The target is the CRISPR-associated endoribonuclease Cas2 from Fusobacterium. The site on it spans a patch of β-sheet, the neighbouring loops and a helical stretch, and it mixes hydrophobic side chains with charged and polar groups. The binder is a 65-residue miniprotein that meets this surface with two helices.

Target sequence: MNYLLSYDISNDKVRKKVFDYLFEKGFLRIQNSVFLGEIDTRKIDDILENICLIVDKKEDSIFCVPINKEDYDNIFNFGKNSDYNLYKDEVFYI

Starting binder sequence: SREQMRRAVSSLQRIMQAIREYGAAVLEAAGGAPDSDKESIVRTTSGLLEQLQDMSDSIREVLAQ

Computed backbone of the complex, before any changes:
């Protein structure tokens, strides 16, 4: 399933841990706190649960929504394409 | 390529609409949840839409040149 994931995490150290975790799971960062990932539907719940164990449930938030394949591919290929450098530093890390 | 940029803008707009609809459904499902929980959902959704709108606007600026 193709997912768009976004978070609002206040603590810098927690935010880096979550970013590193998402990167390890195969997510691509397309904006400061916005990620794309093709993840097995049965695994996405485990990924979200693991993030929830790290974050502050009162102050932090995470949003994850499935998107269709065509829209995912259009944004994913744009984000990976070296011809457009607008989000280069924001795509790969903090 | 300019065609890839146009496709990306179109996809961003569709995704933003889907997020508005999904966010509304989440808020409806929250029902009697505390106002602070509903405000968190609204804040997270609005922040996401703003980032996607900024990305769309940046691409459209490049396309206009």
């Amino acid at each position: 399933m193709n997912y768009l994931l976004s978070y609002d995490i206040s603590n810098d150290k927690v935010r880096k841990k979550v970013f590193d975790y998402l990167f390890e799971k195969g997510f691509l960062r397309i904006q400061n706190s916005v990620f794309l990932g093709e993840i097995d539907t049965r695994k996405i719940d485990d990924i979200l649960e693991n993030i929830c164990l790290i974050v502050d449930k009162k102050e932090d938030s995470i949003f994850c929504v499935p998107i269709n394949k065509e829209d995912y591919d259009n944004i994913f290929n744009f984000g990976k394409n070296s011809d457009y450098n607008l989000y280069k530093d924001e795509v790969f890390y903090i | 390529s300019r065609e890839q940029m146009r496709r990306a803008v179109s996809s961003l707009q569709r995704i933003m609409q889907a997020i508005r609809e999904y966010g509304a459904a989440v808020l409806e499902a929250a029902g009697g949840a505390p106002d602070s929980d509903k405000e968190s959902i609204v804040r997270t959704t609005s922040g996401l839409l703003e980032q996607l709108q900024d990305m769309s606007d940046s691409i459209r600026e490049v396309l206009a040149q």

In the starting design, the binder's first helix runs from the target's Phe78 past Ile75 and Asp71 to Phe63 and Val65. Its second helix crosses the sheet, reaching target residues such as Asp8, Ser61, Val34 and Gln31. All structures and effects here are computed, with designs judged by interface scores, and none comes from an experiment. Each mutant is made from the best design so far, the incumbent, and compared with it.

## Positions 11 and 58

What happens when two binder serines become hydrophobic, through Ser11→Leu and Ser58→Met? Predicted binding is much weaker, and the starting design remains the incumbent.

Ser11, on the first helix, hydrogen-bonds to the target's Asp71 and Asn74, whereas Ser58, on the second, only grazes the target. Leucine cannot make those bonds and needs more room, which may explain the loss. However, the mutant cannot be placed reliably on the target, and neither substitution is tested alone.

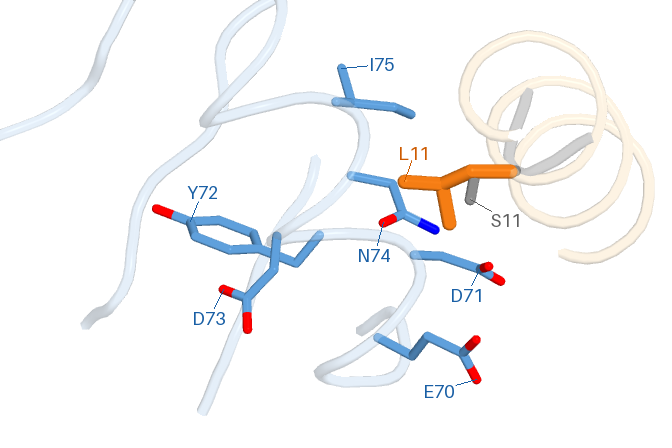
Ser11→Leu is laid onto the starting design's pose near target Asp71, Asn74 and Ile75, with the old side chain gray, the new one orange and target residues blue. In every panel, a dashed line is a polar contact in that particular model; the discussion ignores those that don't recur across predictions.

## Position 22

How does the binder fare with Tyr22→Gln, which trades a ring on the first helix for a flexible amide? The mutant is expected to be a stronger binder and becomes the incumbent.

Tyrosine rests against the target's Phe63 and Val65. Glutamine keeps both contacts and adds a hydrogen bond to the backbone of target Cys64. Pairing with an available backbone group may account for the gain, although contacts also shift around binder Ile15 and Gln51.

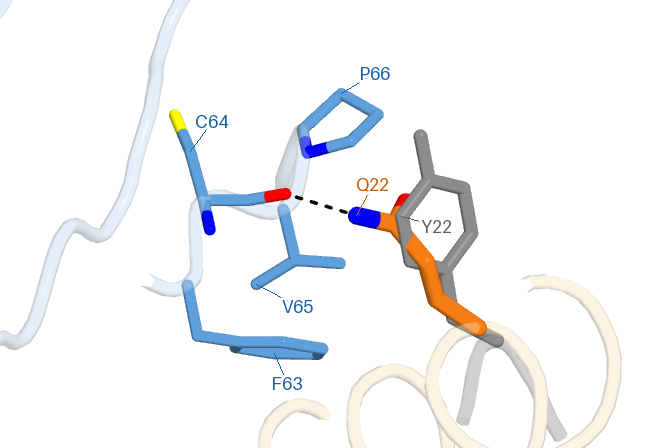
Tyr22→Gln is shown beside target Phe63, Cys64, Val65 and Pro66.

## Positions 18 and 19

What if one side chain grows while its neighbour shrinks, as in Ala18→Phe with Ile19→Val? Predicted binding is stronger, and both substitutions are carried forward.

On the first helix, Ala18 hardly reaches the target's Val65, but phenylalanine lies against it. Valine at 19 maintains the contact that isoleucine makes with target Phe63, while binder Gln22 loses its own contact with that ring. Covering more of the hydrophobic strand is a plausible benefit, though the credit belongs to the pair.

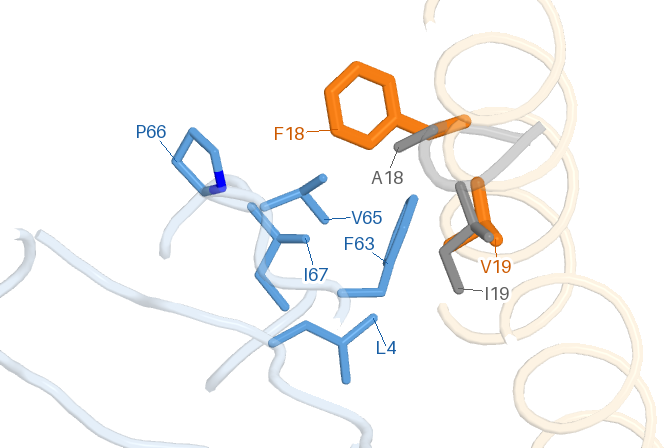
Ala18→Phe and Ile19→Val appear with target residues including Phe63, Val65 and Ile67.

## Position 59

What does Ile59→Ala do near the end of the second helix? It makes the design inferior by the score, so isoleucine stays.

Both side chains touch the target's Phe78. A methyl group offers an aromatic ring much less surface than isoleucine does, so the contact probably survives in a less useful form.

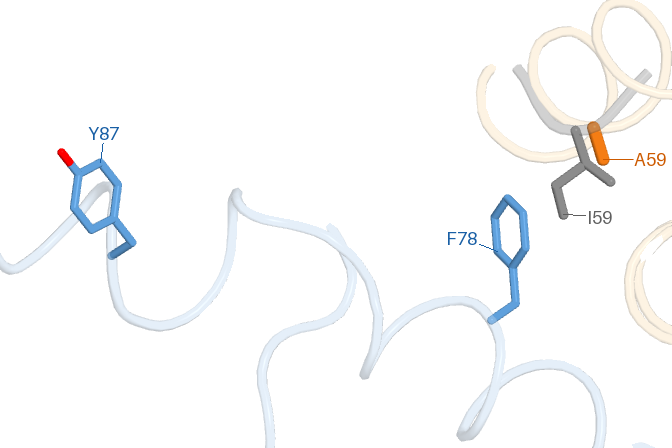
Ile59→Ala is drawn with target Phe78 and Tyr87.

## Lysine at position 51

How does a positive charge in the middle of the second helix, Gln51→Lys, affect the design? This mutant is expected to be a weaker binder and is set aside.

Gln51 sits against the target's Gln31 and Val34, hydrogen-bonding to the backbone of Asn32 and Ser33 and to the Ser33 side chain. Lysine retains the packing and the bond to Asn32 but loses those to Ser33. An amide can both donate and accept hydrogen bonds, whereas lysine's amino group only donates, which may suit this loop less well.

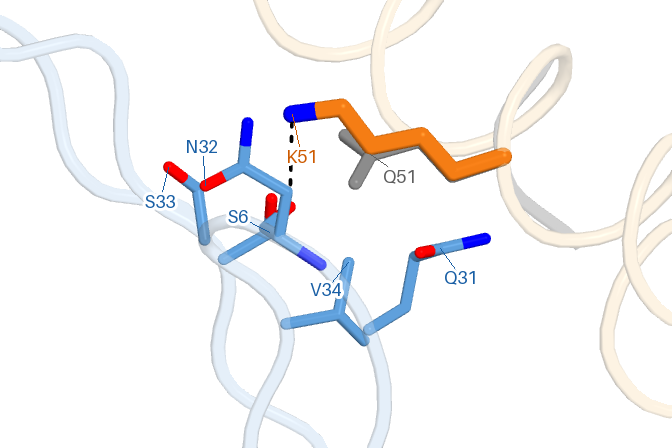
Gln51→Lys is shown among target Gln31, Asn32, Ser33 and Val34.

## Positions 12 and 15

What follows from Leu12→Gln together with Ile15→Leu on the first helix? Predicted binding is far weaker, and the incumbent stands.

Leu12 contacts the target's Ile75, and Ile15 nestles among its Ile67, Asp71 and Ile75. Glutamine brings a polar group to this largely hydrophobic patch, while leucine moves the branch point of the side chain. Either could spoil the fit, but with no dependable model of the mutant complex, the cause stays open.

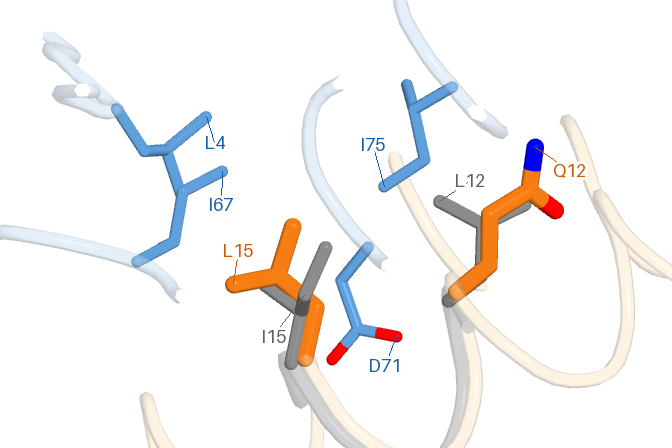
Leu12→Gln and Ile15→Leu are drawn with target Leu4, Ile67, Asp71 and Ile75.

## Arginine at position 40

What does a longer reach from the second helix, through Ser40→Arg, bring? The mutant is about level by the score, and the incumbent keeps its serine.

Ser40 only skims the target's Asp60 and Ser61. Arginine stretches along target Lys58 and Glu59 and hydrogen-bonds to the backbone of Lys57, Lys58 and Asp60. The cost of ordering a flexible side chain and stripping away its water may cancel the value of these new contacts.

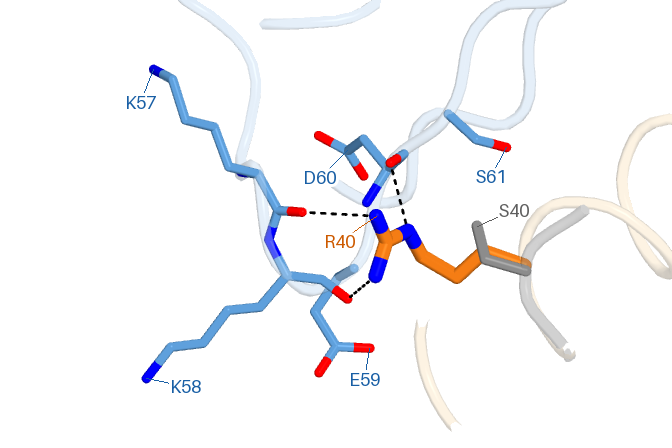
Ser40→Arg appears beside the target segment from Lys57 to Ser61.

## Threonine at position 40

And what of a smaller substitution at the same place, Ser40→Thr? Predicted binding is weaker, so it is not kept.

Like serine, threonine makes only glancing contact, here with the target's Lys58 and Ser61, and the binder even gains some packing elsewhere. The contacts do not explain this result.

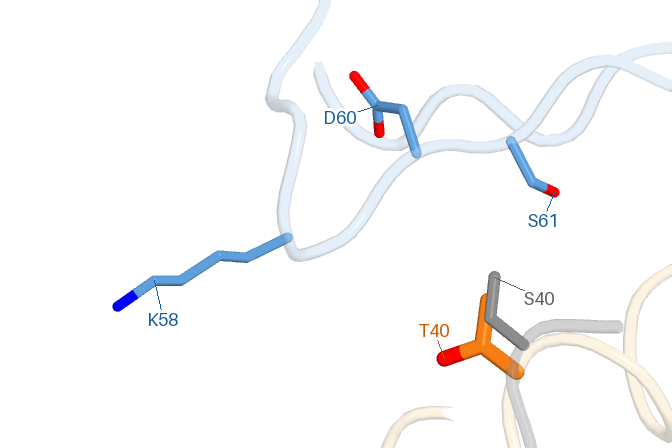
Ser40→Thr is shown with target Lys58, Asp60 and Ser61.

## Glutamate at position 7

Does reversing a charge on the first helix with Arg7→Glu matter? Predicted binding is essentially unchanged, and the incumbent is retained.

Arginine and glutamate alike merely brush the target's Asn74. Neither forms a salt bridge with the target, which is probably why the sign of the charge counts for little.

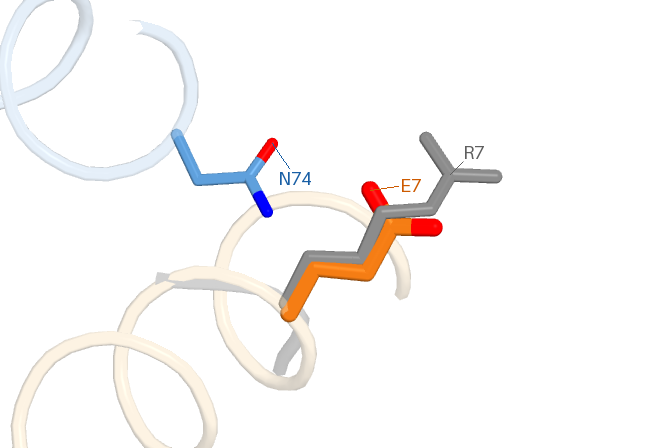
Arg7→Glu is drawn next to target Asn74.

## Methionine at position 51

How does Gln51→Met, a nonpolar replacement of similar length, compare? It is expected to give a much weaker binder, and glutamine stays.

Methionine fits against the target's Gln31, Asn32 and Val34, and its own backbone hydrogen-bonds to Gln31. Glutamine's bonds to target Asn32 and Ser33 are gone, however. Lysine keeps part of that network and suffers less, which suggests that hydrogen bonding matters here beyond simply filling the space.

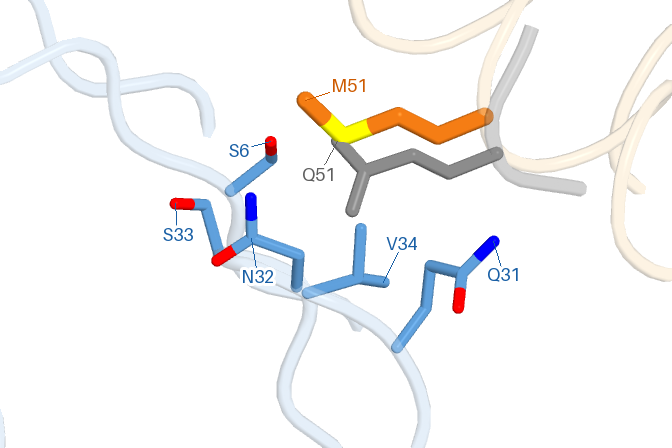
Gln51→Met appears with target Ser6 and the stretch from Gln31 to Val34.

## Positions 8 and 43

What comes of a new hydrophobic side chain on each helix, Ala8→Leu and Arg43→Met? The mutant is far inferior by the score, and neither substitution is kept.

In the incumbent, Ala8 lies against the target's Phe78, while Arg43 forms a salt bridge with target Asp8 and a hydrogen bond to the Glu59 backbone. Methionine cannot replace those polar interactions, and leucine might crowd the first helix. Both ideas are inferences, since the mutant yields no trustworthy bound arrangement.

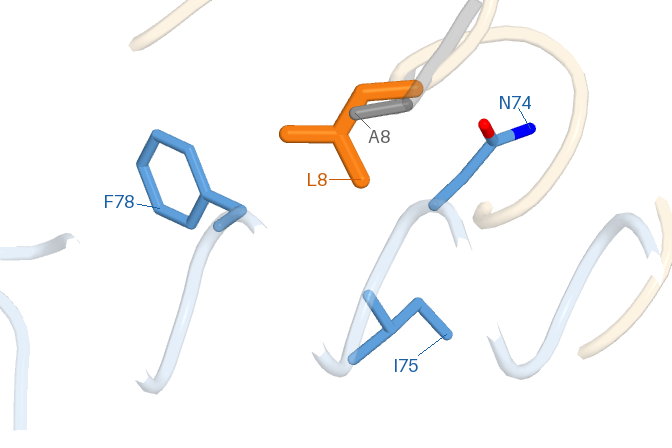
Ala8→Leu is shown with target Asn74, Ile75 and Phe78.

## Positions 51 and 59

How does the second helix respond to Gln51→Arg combined with Ile59→Met? Predicted binding is much weaker, leaving the incumbent in place.

Arginine behaves like lysine, touching the target's Gln31 and Val34 and bonding to the Asn32 backbone while giving up Ser33. Methionine still meets target Phe78. The lost bonds to Ser33 are again a likely factor, but the altered shape at position 59 may share the blame.

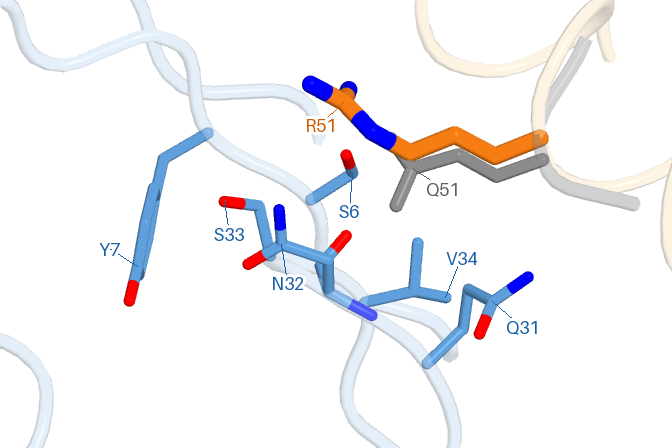
Gln51→Arg is drawn with target residues including Gln31, Asn32, Ser33 and Val34.

## Position 48

What does an aromatic ring at the centre of the second helix, Leu48→Phe, do? The mutant is expected to be a far weaker binder and is dropped.

Leu48 sits on the sheet among the target's Leu4, Ser6, Val34 and Phe63. Phenylalanine exchanges Val34 for Val65, and the binder shifts on the target, losing the salt bridge from its Arg43 to target Asp8. The ring seems too bulky to fit without disturbing other parts of the interface.

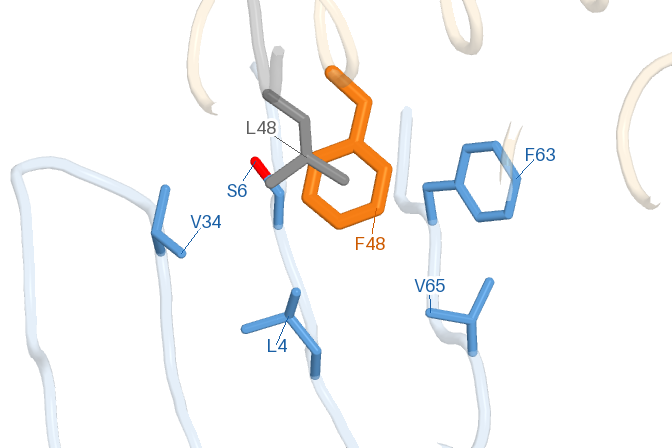
Leu48→Phe is shown among target Leu4, Ser6, Val34, Phe63 and Val65.

## Position 45

What is the effect of Thr45→Val, which swaps a hydroxyl for a methyl group on the second helix? The design is superior by the score and becomes the incumbent.

Threonine scarcely meets the target's Phe63, whereas valine packs against it. The two side chains have nearly the same shape, so the gain probably comes from giving the ring a fully nonpolar partner without demanding much extra room.

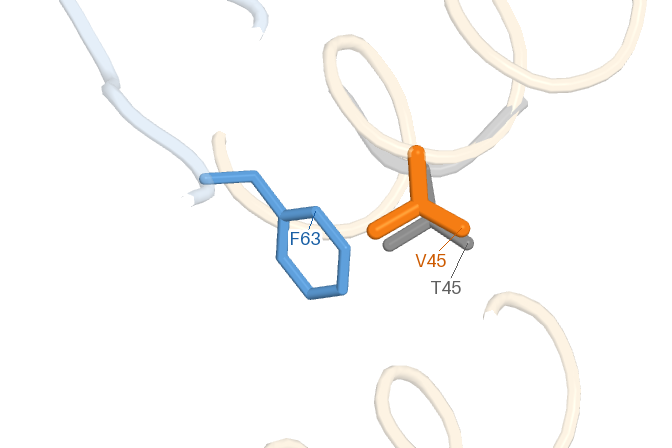
Thr45→Val appears beside target Phe63.

## Positions 40 and 44

What happens when Ser40→Arg is paired with Thr44→Val, one helical turn away? Predicted binding is stronger, and both substitutions join the incumbent.

Arginine again bonds to the backbone of the target's loop, and also to Ser61. Thr44 touches target Tyr7 and hydrogen-bonds to Ser61; valine gives up that bond but packs against Tyr7, Asp8, Ser61 and Phe63. Binder Met55 also gains contact with target Ile30 and Gln31. Arginine alone makes little difference in the earlier mutant, which points to valine or the combination, but valine is not tested separately.

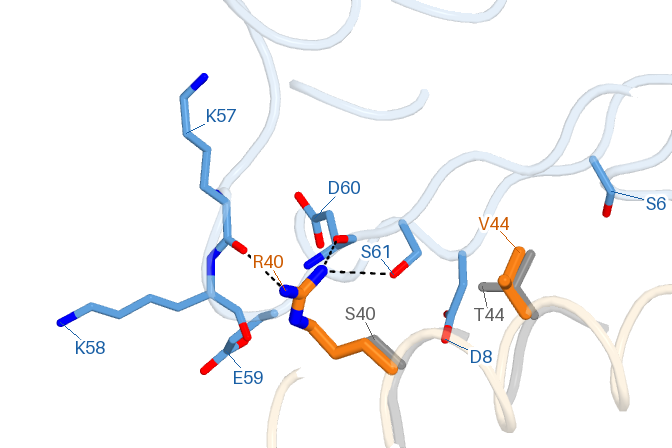
Ser40→Arg and Thr44→Val are drawn with target Ser6, Asp8 and the segment from Lys57 to Ser61.

## Asparagine at position 7

Does a shorter, neutral side chain, from Arg7→Asn, change anything? The score is about the same, so arginine remains.

Asparagine stays at the fringe of the target's Asn74, just as arginine does. With positive, negative and neutral residues all faring alike, this position appears to contribute little to the interface.

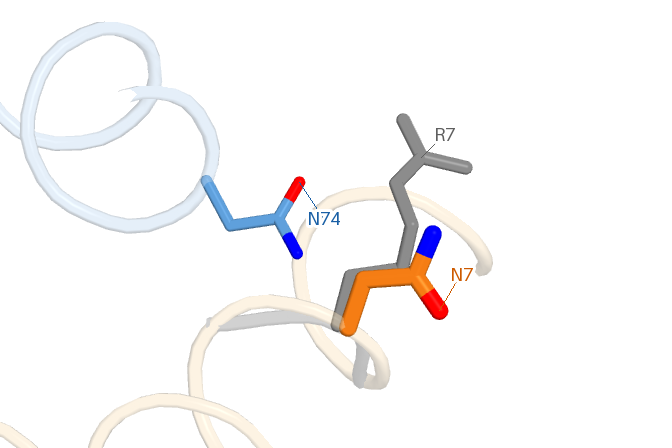
Arg7→Asn is shown near target Asn74.

## Asparagine at position 40

How does the design fare when Arg40→Asn shortens the side chain facing the target's loop? Predicted binding is about equal, and the incumbent carries on with arginine.

Asparagine keeps a hydrogen bond to the backbone of target Lys58 and loses arginine's other contacts, while binder Arg43 gains packing against target Asp8. This supports the inference that the extensive network around Arg40 adds little net benefit.

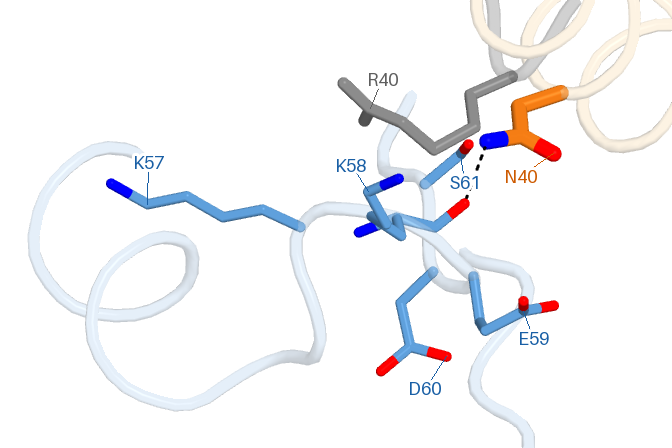
Arg40→Asn appears alongside target residues Lys57 to Ser61.

## Positions 8 and 12

What results from enlarging two hydrophobic residues on the first helix, Ala8→Leu and Leu12→Phe? The mutant is inferior by the score and is not carried forward.

Leucine at 8 adds the target's Asn74 and Ile75 to alanine's contact with Phe78, and phenylalanine at 12 still touches Ile75. Meanwhile, binder Met5 loses its contact with target Phe78. The added bulk may ease the start of the helix away, though the two substitutions cannot be separated.

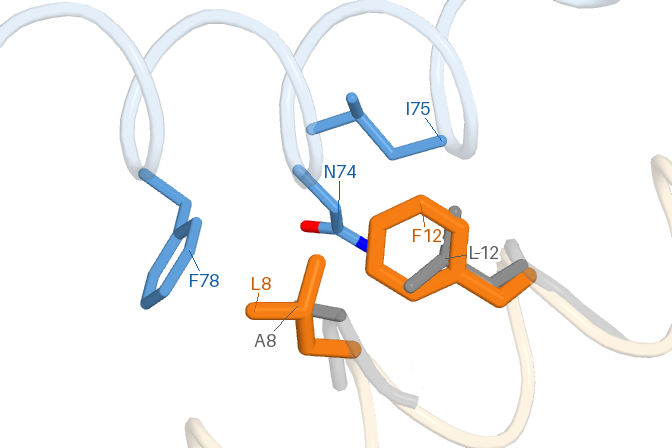
Ala8→Leu and Leu12→Phe are shown with target Asn74, Ile75 and Phe78.

## Positions 11 and 55

What about Ser11→Asn with Met55→Leu, which keep one position polar and the other hydrophobic? Predicted binding is far weaker, and the incumbent holds.

Asparagine touches the target's Asp71 and Asn74 but lacks serine's hydrogen bonds to them. Leucine at 55 keeps target Gln31 and loses Ile30, and binder Ile15 and Val19 lose contact with target Ile67 and Phe63, respectively. Both mutants that replace Ser11 fare badly, hinting that its small hydroxyl suits this spot, although each carries a second substitution.

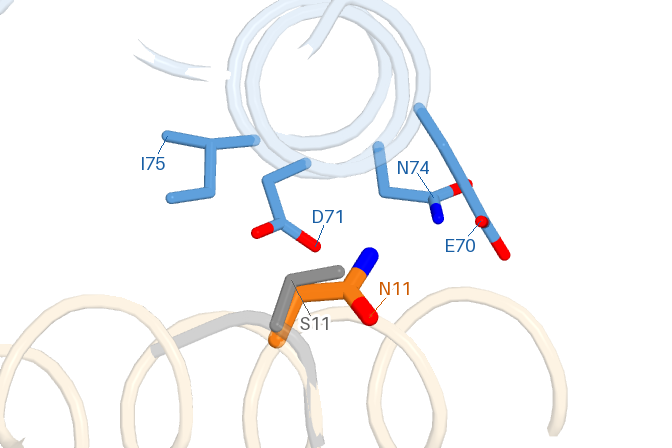
Ser11→Asn is drawn with target Glu70, Asp71, Asn74 and Ile75.

## The best design and what the predictions favor

The best design of the series carries Ala18→Phe, Ile19→Val, Tyr22→Gln, Ser40→Arg, Thr44→Val and Thr45→Val. It is expected to be a much stronger binder than the starting design, and its interface is modelled with confidence.

Final binder sequence: SREQMRRAVSSLQRIMQFVREQGAAVLEAAGGAPDSDKERIVRVVSGLLEQLQDMSDSIREVLAQ

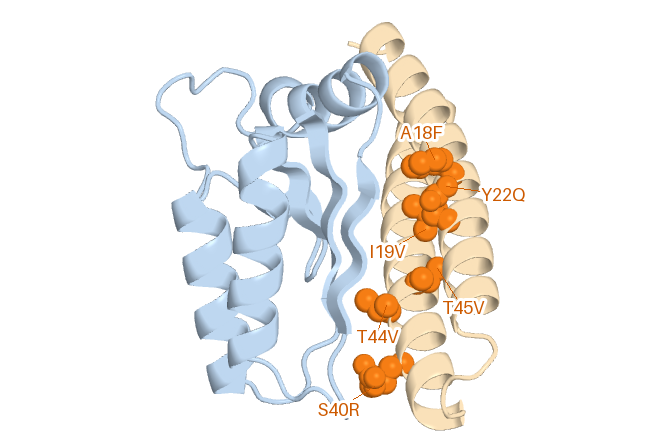
The whole final complex is shown with the target pale blue, the binder pale orange and the side chains that differ from the start as orange spheres.

The predictions favor a closely fitted hydrophobic face over the target's sheet, especially around Phe63 and Val65. On the binder, that means leucine at 48, compact valines at 19, 44 and 45, and phenylalanine at 18, with glutamine preferred to tyrosine at 22. A second hydrophobic group, binder Met5, Ala8, Leu12, Ile15 and Ile59, covers the target's Ile75 and Phe78, while binder Met55 lies against target Ile30 and Gln31.

Around this packing, the predictions favor well-placed polar groups. The clearest case is binder Gln51, whose amide bonds to the target's Asn32 and Ser33. Binder Ser11, facing target Asp71 and Asn74, and binder Arg43, facing target Asp8, also look worth keeping, though they are changed only in paired substitutions. Binder position 7 is tolerant, and position 40 accepts serine, arginine or asparagine, but does less well with threonine.

The changes to avoid, by these predictions, are an aromatic ring at 48, a positive or nonpolar replacement at 51, trimming 59 to alanine, enlarging 8 and 12 together, and combining a polar residue at 12 with a reshaped one at 15. This target appears to reward side chains that match its local shape and polarity more than those that simply add contacts.